The target is a DNA-binding transcriptional regulator with an XRE-family HTH domain, from Bacteroidota.

Target sequence, possibly one domain of the protein: MAKTIYSKRRNFLSARLIQARETAGLTQTQFAEAGIISQTELSKIENGQRRVEFLLLLDLAELYAQPIEFFIPPQE

Starting minibinder: SVVAELKRAGREFMRRVERKYAGLLEKVKNNPQFQREKNQALLKFRANVIYLRYELPFISEEEARRRAREILRDLERDIERVMRKWERKVQ

Backbone model:
Amino acid sequence: MAKTIYSKRRNFLSARLIQARETAGLTQTQFAEAGIISQTELSKIENGQRRVEFLLLLDLAELYAQPIEFFIPPQE
Amino acid sequence: SVVAELKRAGREFMRRVERKYAGLLEKVKNNPQFQREKNQALLKFRANVIYLRYELPFISEEEARRRAREILRDLERDIERVMRKWERKVQ
Repeated sequence: MAKTIYSKRRNFLSARLIQARETAGLTQTQFAEAGIISQTELSKIENGQRRVEFLLLLDLAELYAQPIEFFIPPQE
Repeated sequence: SVVAELKRAGREFMRRVERKYAGLLEKVKNNPQFQREKNQALLKFRANVIYLRYELPFISEEEARRRAREILRDLERDIERVMRKWERKVQ
């Protein structure tokens, strides 16, 4: 299976999502209790099994108190 | 806007907490359970801010401000409960 820039972008996002949650000291279940995303869906986006829609990413950035740039590969 | 004011009020409240409980925080800031409990309260606050933002086109400014005050009061109650719990644990 060929790797693409899309696959690399998804892997970056997944890693930053995991980092943000773990830095907060929360499990996937505890994070899901906020009601924005289910534990199952959070697991899928953290494992790269589901794409993260733009509006969802904005919500997640706010939930983690991270700027949106934290989840975007460096532009320089 | 109502959401911007609410976010600012939440930050101001947390700064006041840091000043009021500075001694306690020196003792517990590296404790994983304390951080988890504090972060759960903050997560709830942020989620409520998100829900309010999505409702803004559908409610009056008066109703939005009422909900914002409620969200802030909930944060204040939740954080004070965590701080008082941990204050008792270190006595």

All structures and binding outcomes here are computed predictions, not measurements.

## Mutant 1: position 54

Q: Tyr54, on the binder's second helix, rests against target Asp59 and hydrogen-bonds to it. What is the expected outcome of arginine in place of Tyr54?

A: Probably improved binding, and this becomes the running best. Arg54 forms a salt bridge with Asp59, whose negative charge likely favors a positive partner over a neutral hydroxyl.

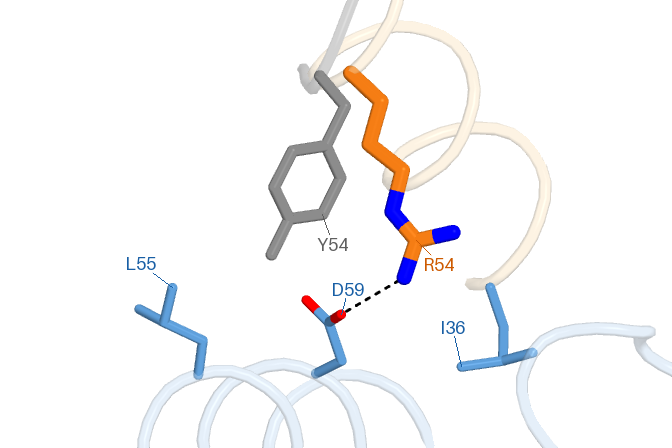
Arginine (orange) in place of Tyr54 (gray), with target Ile36, Leu55 and Asp59 in blue. Here and below, any dashes link polar atoms that lie close in one sampled model; the text goes by what most predictions agree on, which may be fewer bonds.

## Mutant 2: position 53

Q: Next door, binder Arg53 makes a salt bridge with target Glu62. Is binding enhanced by serine in place of Arg53?

A: No, predicted binding is diminished, so Arg53 stays. Ser53 has no lasting contact with the target, presumably because it is short and uncharged.

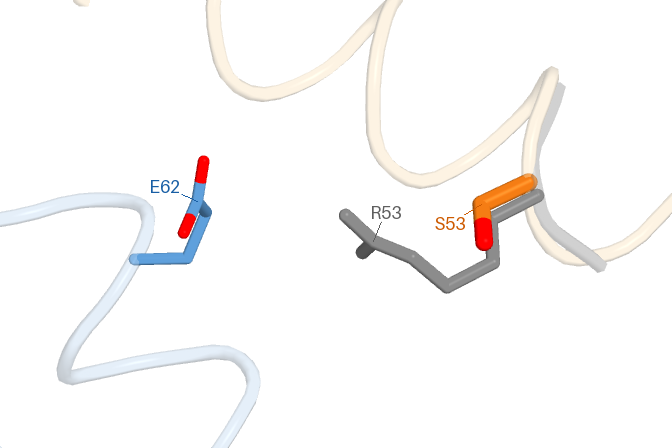
Serine in place of Arg53, with target Glu62.

## Mutant 3: position 50

Q: Binder Ile50, also on the second helix, nestles among target Ile36, Asp59, Glu62 and Leu63. Does the design bind better with glutamate in place of Ile50?

A: No, it is predicted to bind far worse, and Ile50 stays. No reliable bound arrangement emerges. Glutamate likely suits neither the greasy side chains here nor the acidic ones, which would repel it.

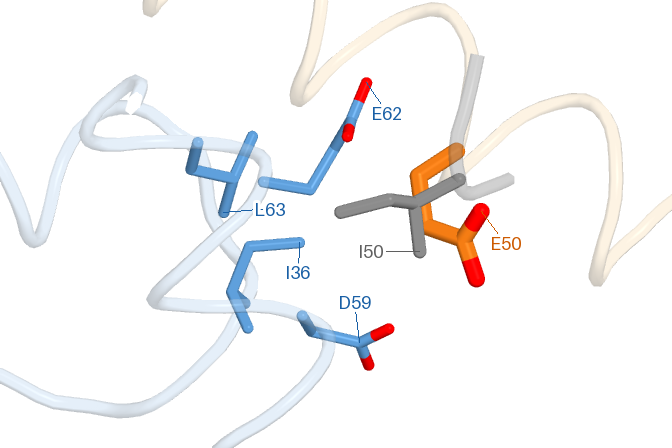
Glutamate in place of Ile50, with target Ile36, Asp59, Glu62 and Leu63.

## Mutant 4: position 43

Q: Two turns earlier, binder Leu43 sits against target Phe31, Ala34 and Leu63. Is binding diminished with threonine in place of Leu43?

A: Yes, predicted binding falls sharply, so Leu43 stays. Thr43 touches target Leu26 and Leu63 but misses Phe31 and Ala34. Binder Gln40 and Tyr51 also lose contacts, and binder Arg46 loses its hydrogen bond. Threonine is probably too small and polar for this hydrophobic patch.

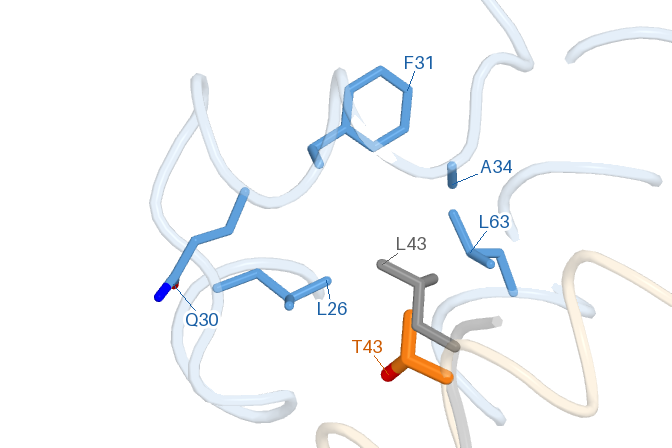
Threonine in place of Leu43, with target Leu26, Phe31, Ala34 and Leu63.

## Mutant 5: positions 43 and 49

Q: Binder Leu43 occupies that patch, while Val49 only grazes target Glu62. If built, would a mutant with tyrosine in place of Leu43 and histidine in place of Val49 beat the running best?

A: Probably not; it is predicted to fall far short and is dropped. Tyr43 touches target Leu26, Ala34 and Leu63 and hydrogen-bonds to Phe31's backbone, while His49 hydrogen-bonds to Glu62. However, binder Asn39 and Gln40 let go of target Ala24 and Leu26. The larger ring may shift the helix, though either replacement could be responsible.

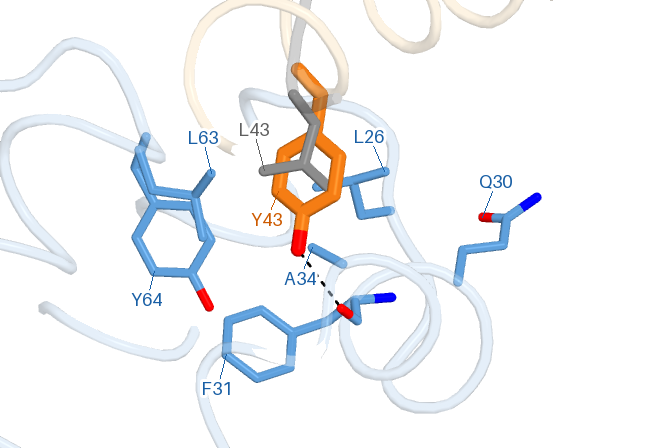
Tyrosine in place of Leu43, with target Leu26, Phe31, Ala34 and Leu63.

## Mutant 6: positions 40 and 46

Q: On the binder's second helix, Gln40 touches target Leu26, and Arg46 lies against target Leu63 and Ala65, hydrogen-bonding to Leu63's backbone. What should we expect from phenylalanine in place of Gln40 and methionine in place of Arg46?

A: Diminished binding is expected, and neither is kept. Phe40 meets target Leu26, Gln30 and Glu33, and Met46 meets target Glu62 and Leu63. Methionine's side chain cannot donate the hydrogen bond, which may outweigh the added packing, but neither replacement is tested alone.

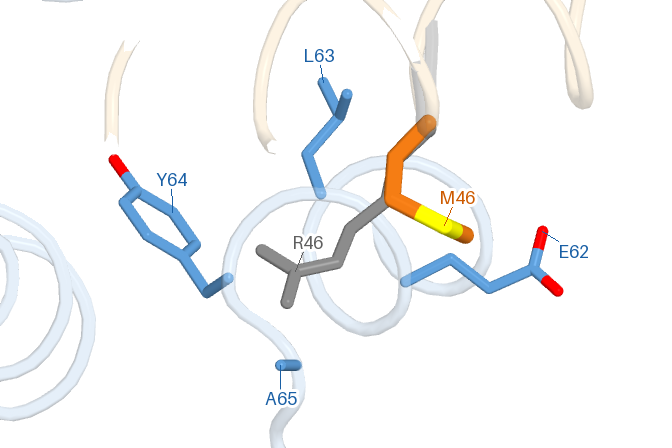
Methionine in place of Arg46, with target Glu62, Leu63, Tyr64 and Ala65.

## Mutant 7: position 50

Q: Binder Ile50 touches the target's acidic Asp59 and Glu62 as well as its Ile36 and Leu63. Is binding enhanced by lysine in place of Ile50?

A: No, predicted binding is greatly diminished, and Ile50 stays. The binder cannot be placed with confidence. Since both charges fare badly, this position likely depends on hydrophobic fit.

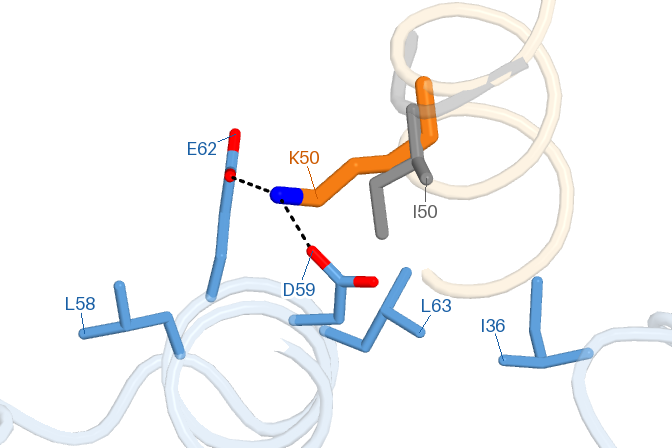
Lysine in place of Ile50, with target Ile36, Asp59, Glu62 and Leu63.

## Mutant 8: positions 43 and 54

Q: Binder Leu43 contacts target Phe31, Ala34 and Leu63, and binder Arg54 pairs with target Asp59. Does the design bind better with lysine in place of Leu43 and glycine in place of Arg54?

A: No, modelled binding is far worse, and both are discarded. With no dependable complex to inspect, the reasons are guesses: lysine brings charge into a greasy patch, while glycine gives up the salt bridge and may loosen the helix.

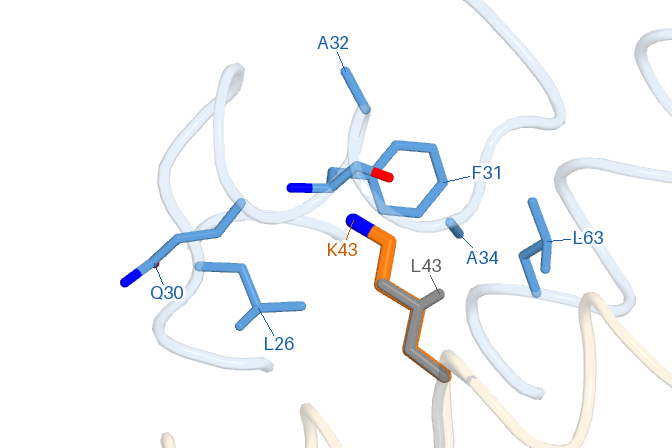
Lysine in place of Leu43, overlaid on the earlier design's pose, with target Phe31, Ala34 and Leu63.

## Mutant 9: position 54

Q: Binder Arg54 has its salt bridge to target Asp59. Is binding diminished with phenylalanine in place of Arg54?

A: Yes, predicted binding is diminished, so Arg54 stays. Phe54 only brushes Asp59, and although binder Arg53 picks up a bridge to that residue, this apparently does not compensate. A nonpolar ring offers a carboxylate little.

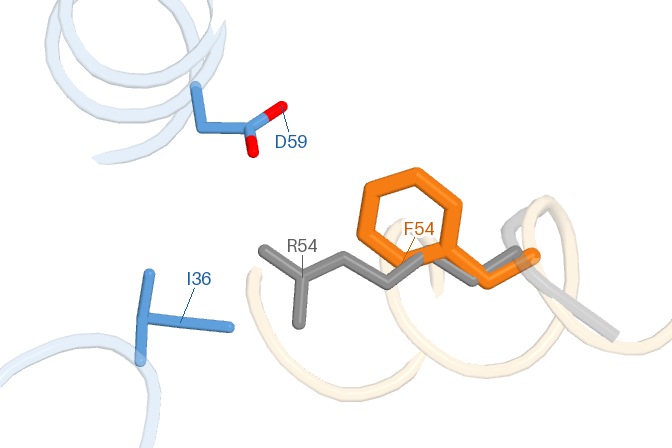
Phenylalanine in place of Arg54, with target Ile36 and Asp59.

## Mutant 10: positions 43 and 81

Q: Binder Leu43 meets target Phe31, Ala34 and Leu63, while Arg81, on the binder's third helix, has no consistent target contact. Would a mutant built with isoleucine in place of Leu43 and glutamate in place of Arg81 beat the running best?

A: Most likely, yes. Predicted binding improves, and both replacements carry forward. Ile43 keeps Phe31 and Leu63 but not Ala34, binder Arg36 gains target Leu26, and Glu81 stays out of the interface. Isoleucine's different branching may seat the helix better, but an indirect effect of the charge reversal is also possible.

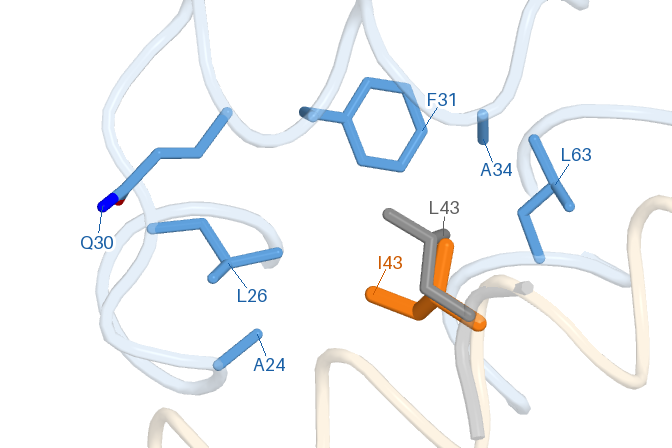
Isoleucine in place of Leu43, with target Leu26, Phe31, Ala34 and Leu63.

## Mutant 11: position 50

Q: Binder Ile50 still sits among target Ile36, Asp59, Glu62 and Leu63. What is the expected outcome of tryptophan in place of Ile50?

A: Much weaker binding is expected, so Ile50 stays. No convincing docked structure appears. Tryptophan is hydrophobic but probably too bulky, suggesting that size matters here too.

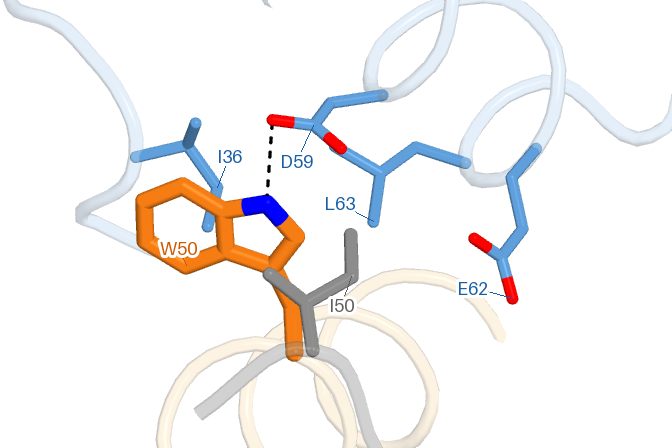
Tryptophan in place of Ile50, with target Ile36, Asp59, Glu62 and Leu63.

## Mutant 12: position 47

Q: Ala47 lies between Ile43 and Ile50 on the same face of the binder helix, touching target Ala34. Is binding enhanced by tyrosine in place of Ala47?

A: No, computed binding drops steeply, and Ala47 stays. Tyr47 reaches target Ala34 and Ile36, but binder Ile43 trades target Phe31 for Leu26, and binder Arg36 and Arg46 lose contacts. The ring likely wedges apart surfaces that alanine lets sit close.

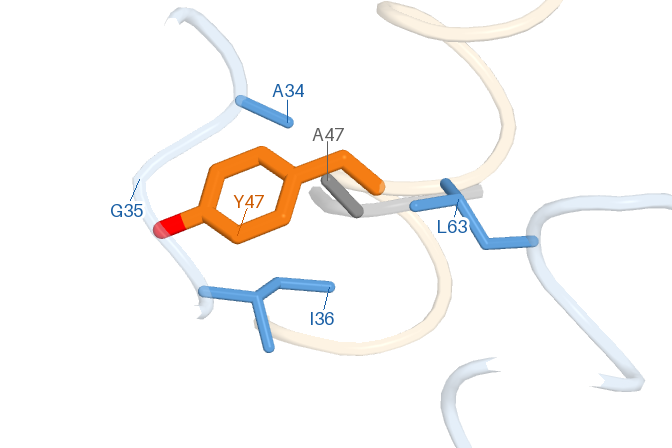
Tyrosine in place of Ala47, with target Ala34, Gly35, Ile36 and Leu63.

## Mutant 13: position 53

Q: Binder Arg53 pairs with target Glu62. Does the design bind better with histidine in place of Arg53?

A: No, it is predicted to bind worse, and Arg53 stays. His53 has no stable target partner, and binder Arg46 loses target Ala65, although Lys7 on the binder's first helix now bridges to Glu62. Shorter and mostly neutral, histidine is probably a poor stand-in for arginine.

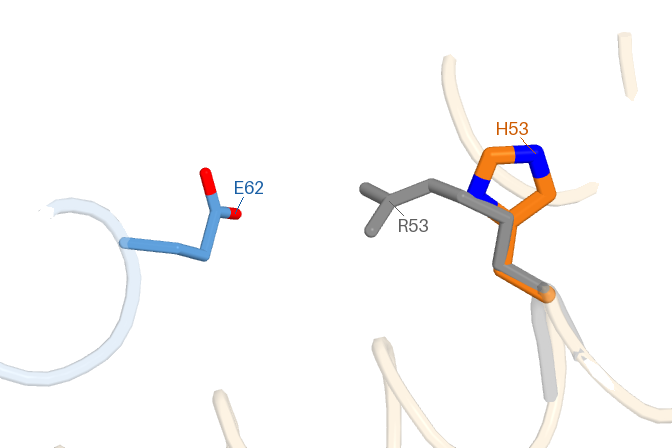
Histidine in place of Arg53, with target Glu62.

## Mutant 14: position 39

Q: Asn39, on the binder's second helix, touches target Ala24 and hydrogen-bonds to its backbone. Is binding diminished with tyrosine in place of Asn39?

A: Yes, the predicted loss is large, so Asn39 stays. Tyr39 still touches Ala24, but the hydrogen bond is gone. Asparagine's short amide seems to meet the backbone at a distance that tyrosine's hydroxyl cannot match.

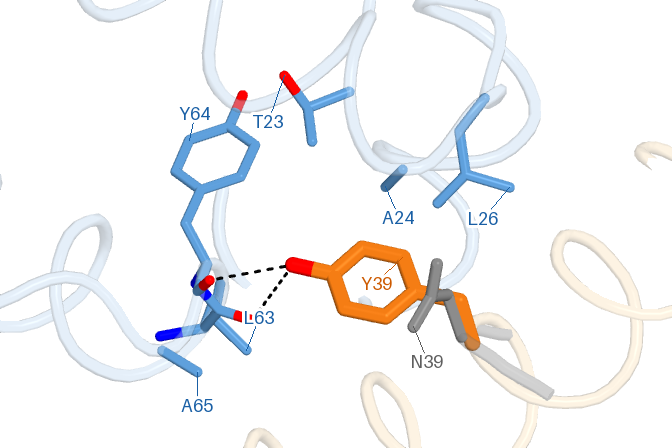
Tyrosine in place of Asn39, with target Thr23, Ala24 and Leu26.

## Mutant 15: positions 43 and 47

Q: Binder Ile43 touches target Phe31 and Leu63, and binder Ala47 touches target Ala34. If built, would a mutant with phenylalanine in place of Ile43 and leucine in place of Ala47 beat the running best?

A: Probably not; predicted binding is far weaker, and neither is kept. Phe43 adds target Leu26 and Ala34, and Leu47 adds target Ile36 and Leu63. Yet binder Arg36 and Gln40 lose Leu26, and binder Asn39's hydrogen bond moves from target Ala24 to Thr23. The combined bulk may displace that stretch of the helix.

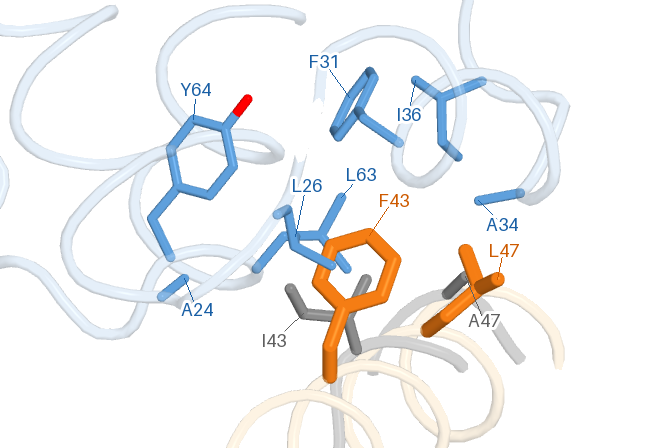
Phenylalanine in place of Ile43 and leucine in place of Ala47, with target Leu26, Phe31, Ala34, Ile36 and Leu63.

## Mutant 16: position 53

Q: Binder Arg53 offers its positive charge to target Glu62. What should we expect from aspartate in place of Arg53?

A: Diminished binding is expected, so Arg53 stays. Asp53 makes no lasting target contact; binder Lys7 again bridges to Glu62, and binder Arg46 loses target Ala65. Losing arginine's bridge is the likely cost, perhaps with some repulsion between the acids.

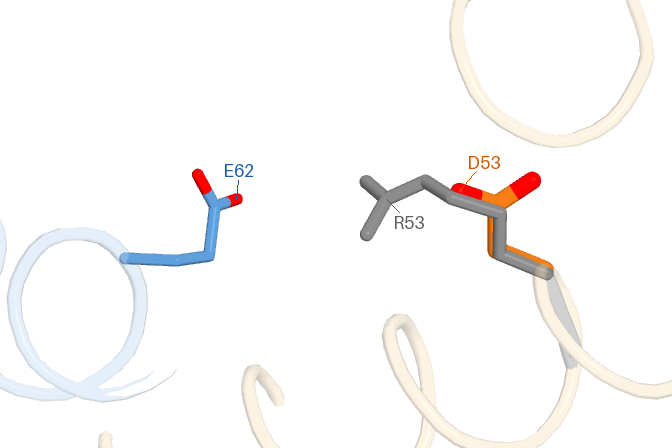
Aspartate in place of Arg53, with target Glu62.

## Mutant 17: positions 46 and 47

Q: Binder Arg46 touches target Leu63 and Ala65 and hydrogen-bonds to Leu63's backbone, while binder Ala47 meets target Ala34. Is binding enhanced by histidine in place of Arg46 and valine in place of Ala47?

A: No, predicted binding is severely diminished, and both are dropped. The bound arrangement is too uncertain to explain why. Histidine may fall short of the backbone, valine may crowd a tight spot, or both.

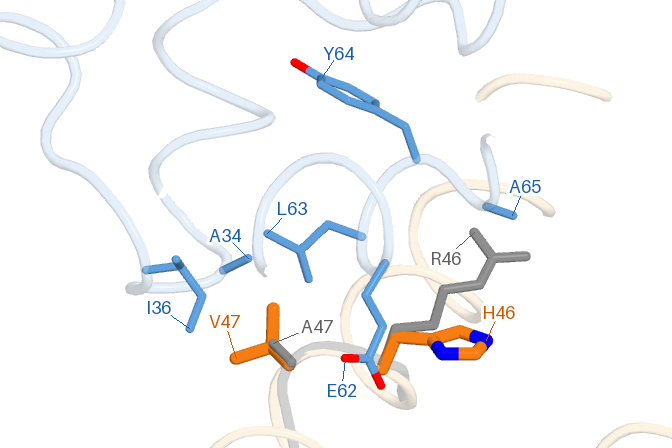
Histidine in place of Arg46 and valine in place of Ala47, overlaid on the earlier design's pose, with target Ala34, Ile36, Leu63 and Ala65.

## Mutant 18: position 53

Q: Binder Arg53 reaches target Glu62 with a long, charged side chain. Does the design bind better with methionine in place of Arg53?

A: No, modelled binding is worse, and Arg53 stays. Met53 finds no steady partner on the target, and binder Arg36 loses target Leu26, though binder Lys7 picks up Glu62. Length without positive charge appears insufficient.

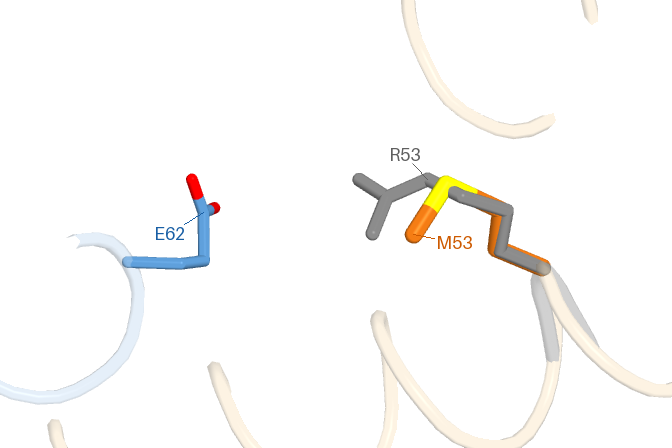
Methionine in place of Arg53, with target Glu62.

## Mutant 19: position 51

Q: Tyr51, on the binder's second helix, meets a target loop, leaning on Ile36 and hydrogen-bonding to Gly35's backbone. Is binding diminished with arginine in place of Tyr51?

A: No, predicted binding is enhanced, and Arg51 is kept. It hydrogen-bonds to the backbone of target Ala34, and binder Ala47 gains contact with Ile36. Ala34 ends a helix, where exposed carbonyl oxygens likely welcome a positively charged donor.

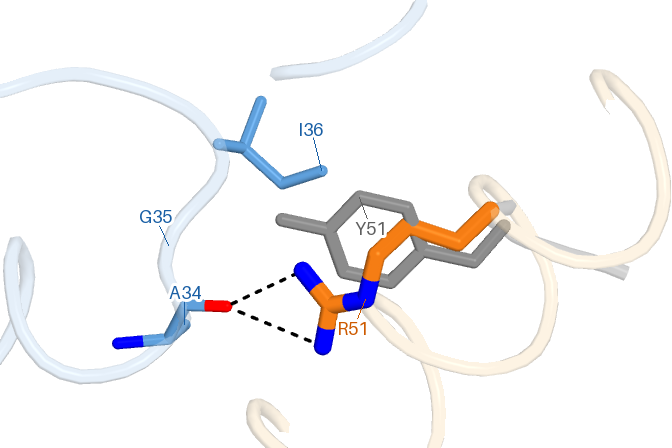
Arginine in place of Tyr51, with target Ala34, Gly35 and Ile36.

## What this target wants

The overall best is mutant 19, carrying Ile43, Arg51, Arg54 and Glu81. It is predicted to bind far better than the starting design, with a confidently modelled interface.

Final sequence: SVVAELKRAGREFMRRVERKYAGLLEKVKNNPQFQREKNQALIKFRANVIRLRRELPFISEEEARRRAREILRDLERDIEEVMRKWERKVQ

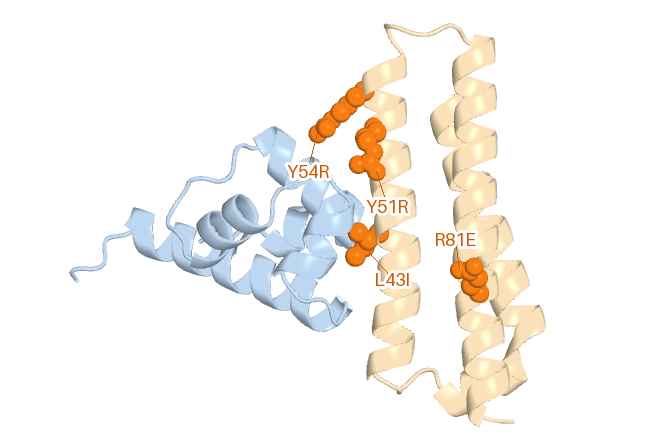
The final complex, with the target pale blue, the binder pale orange and side chains that differ from the start as orange spheres.

The predictions favor an interface carried by the binder's second helix, with a closely fitted hydrophobic center. Position 43 suits a medium aliphatic side chain, isoleucine or leucine, against target Phe31 and Leu63. Position 47 suits a small alanine beside target Ala34 and Ile36, and position 50 suits isoleucine against target Ile36 and Leu63.

Around that center, they favor side chains that hydrogen-bond to the target's backbone: binder Asn39 to Ala24, Arg46 to Leu63 and Arg51 to Ala34. Binder Arg53 and Arg54 supply positive partners for target Glu62 and Asp59, while binder Arg36 and Gln40 cover target Leu26. Binder Glu81 arrives together with Ile43, so its own contribution is unknown.

The predictions argue against charge, polarity or large rings in the center, and against giving up the surrounding salt bridges and backbone hydrogen bonds. A bigger side chain may touch more of the target and still weaken predicted binding, so check what its neighbors lose.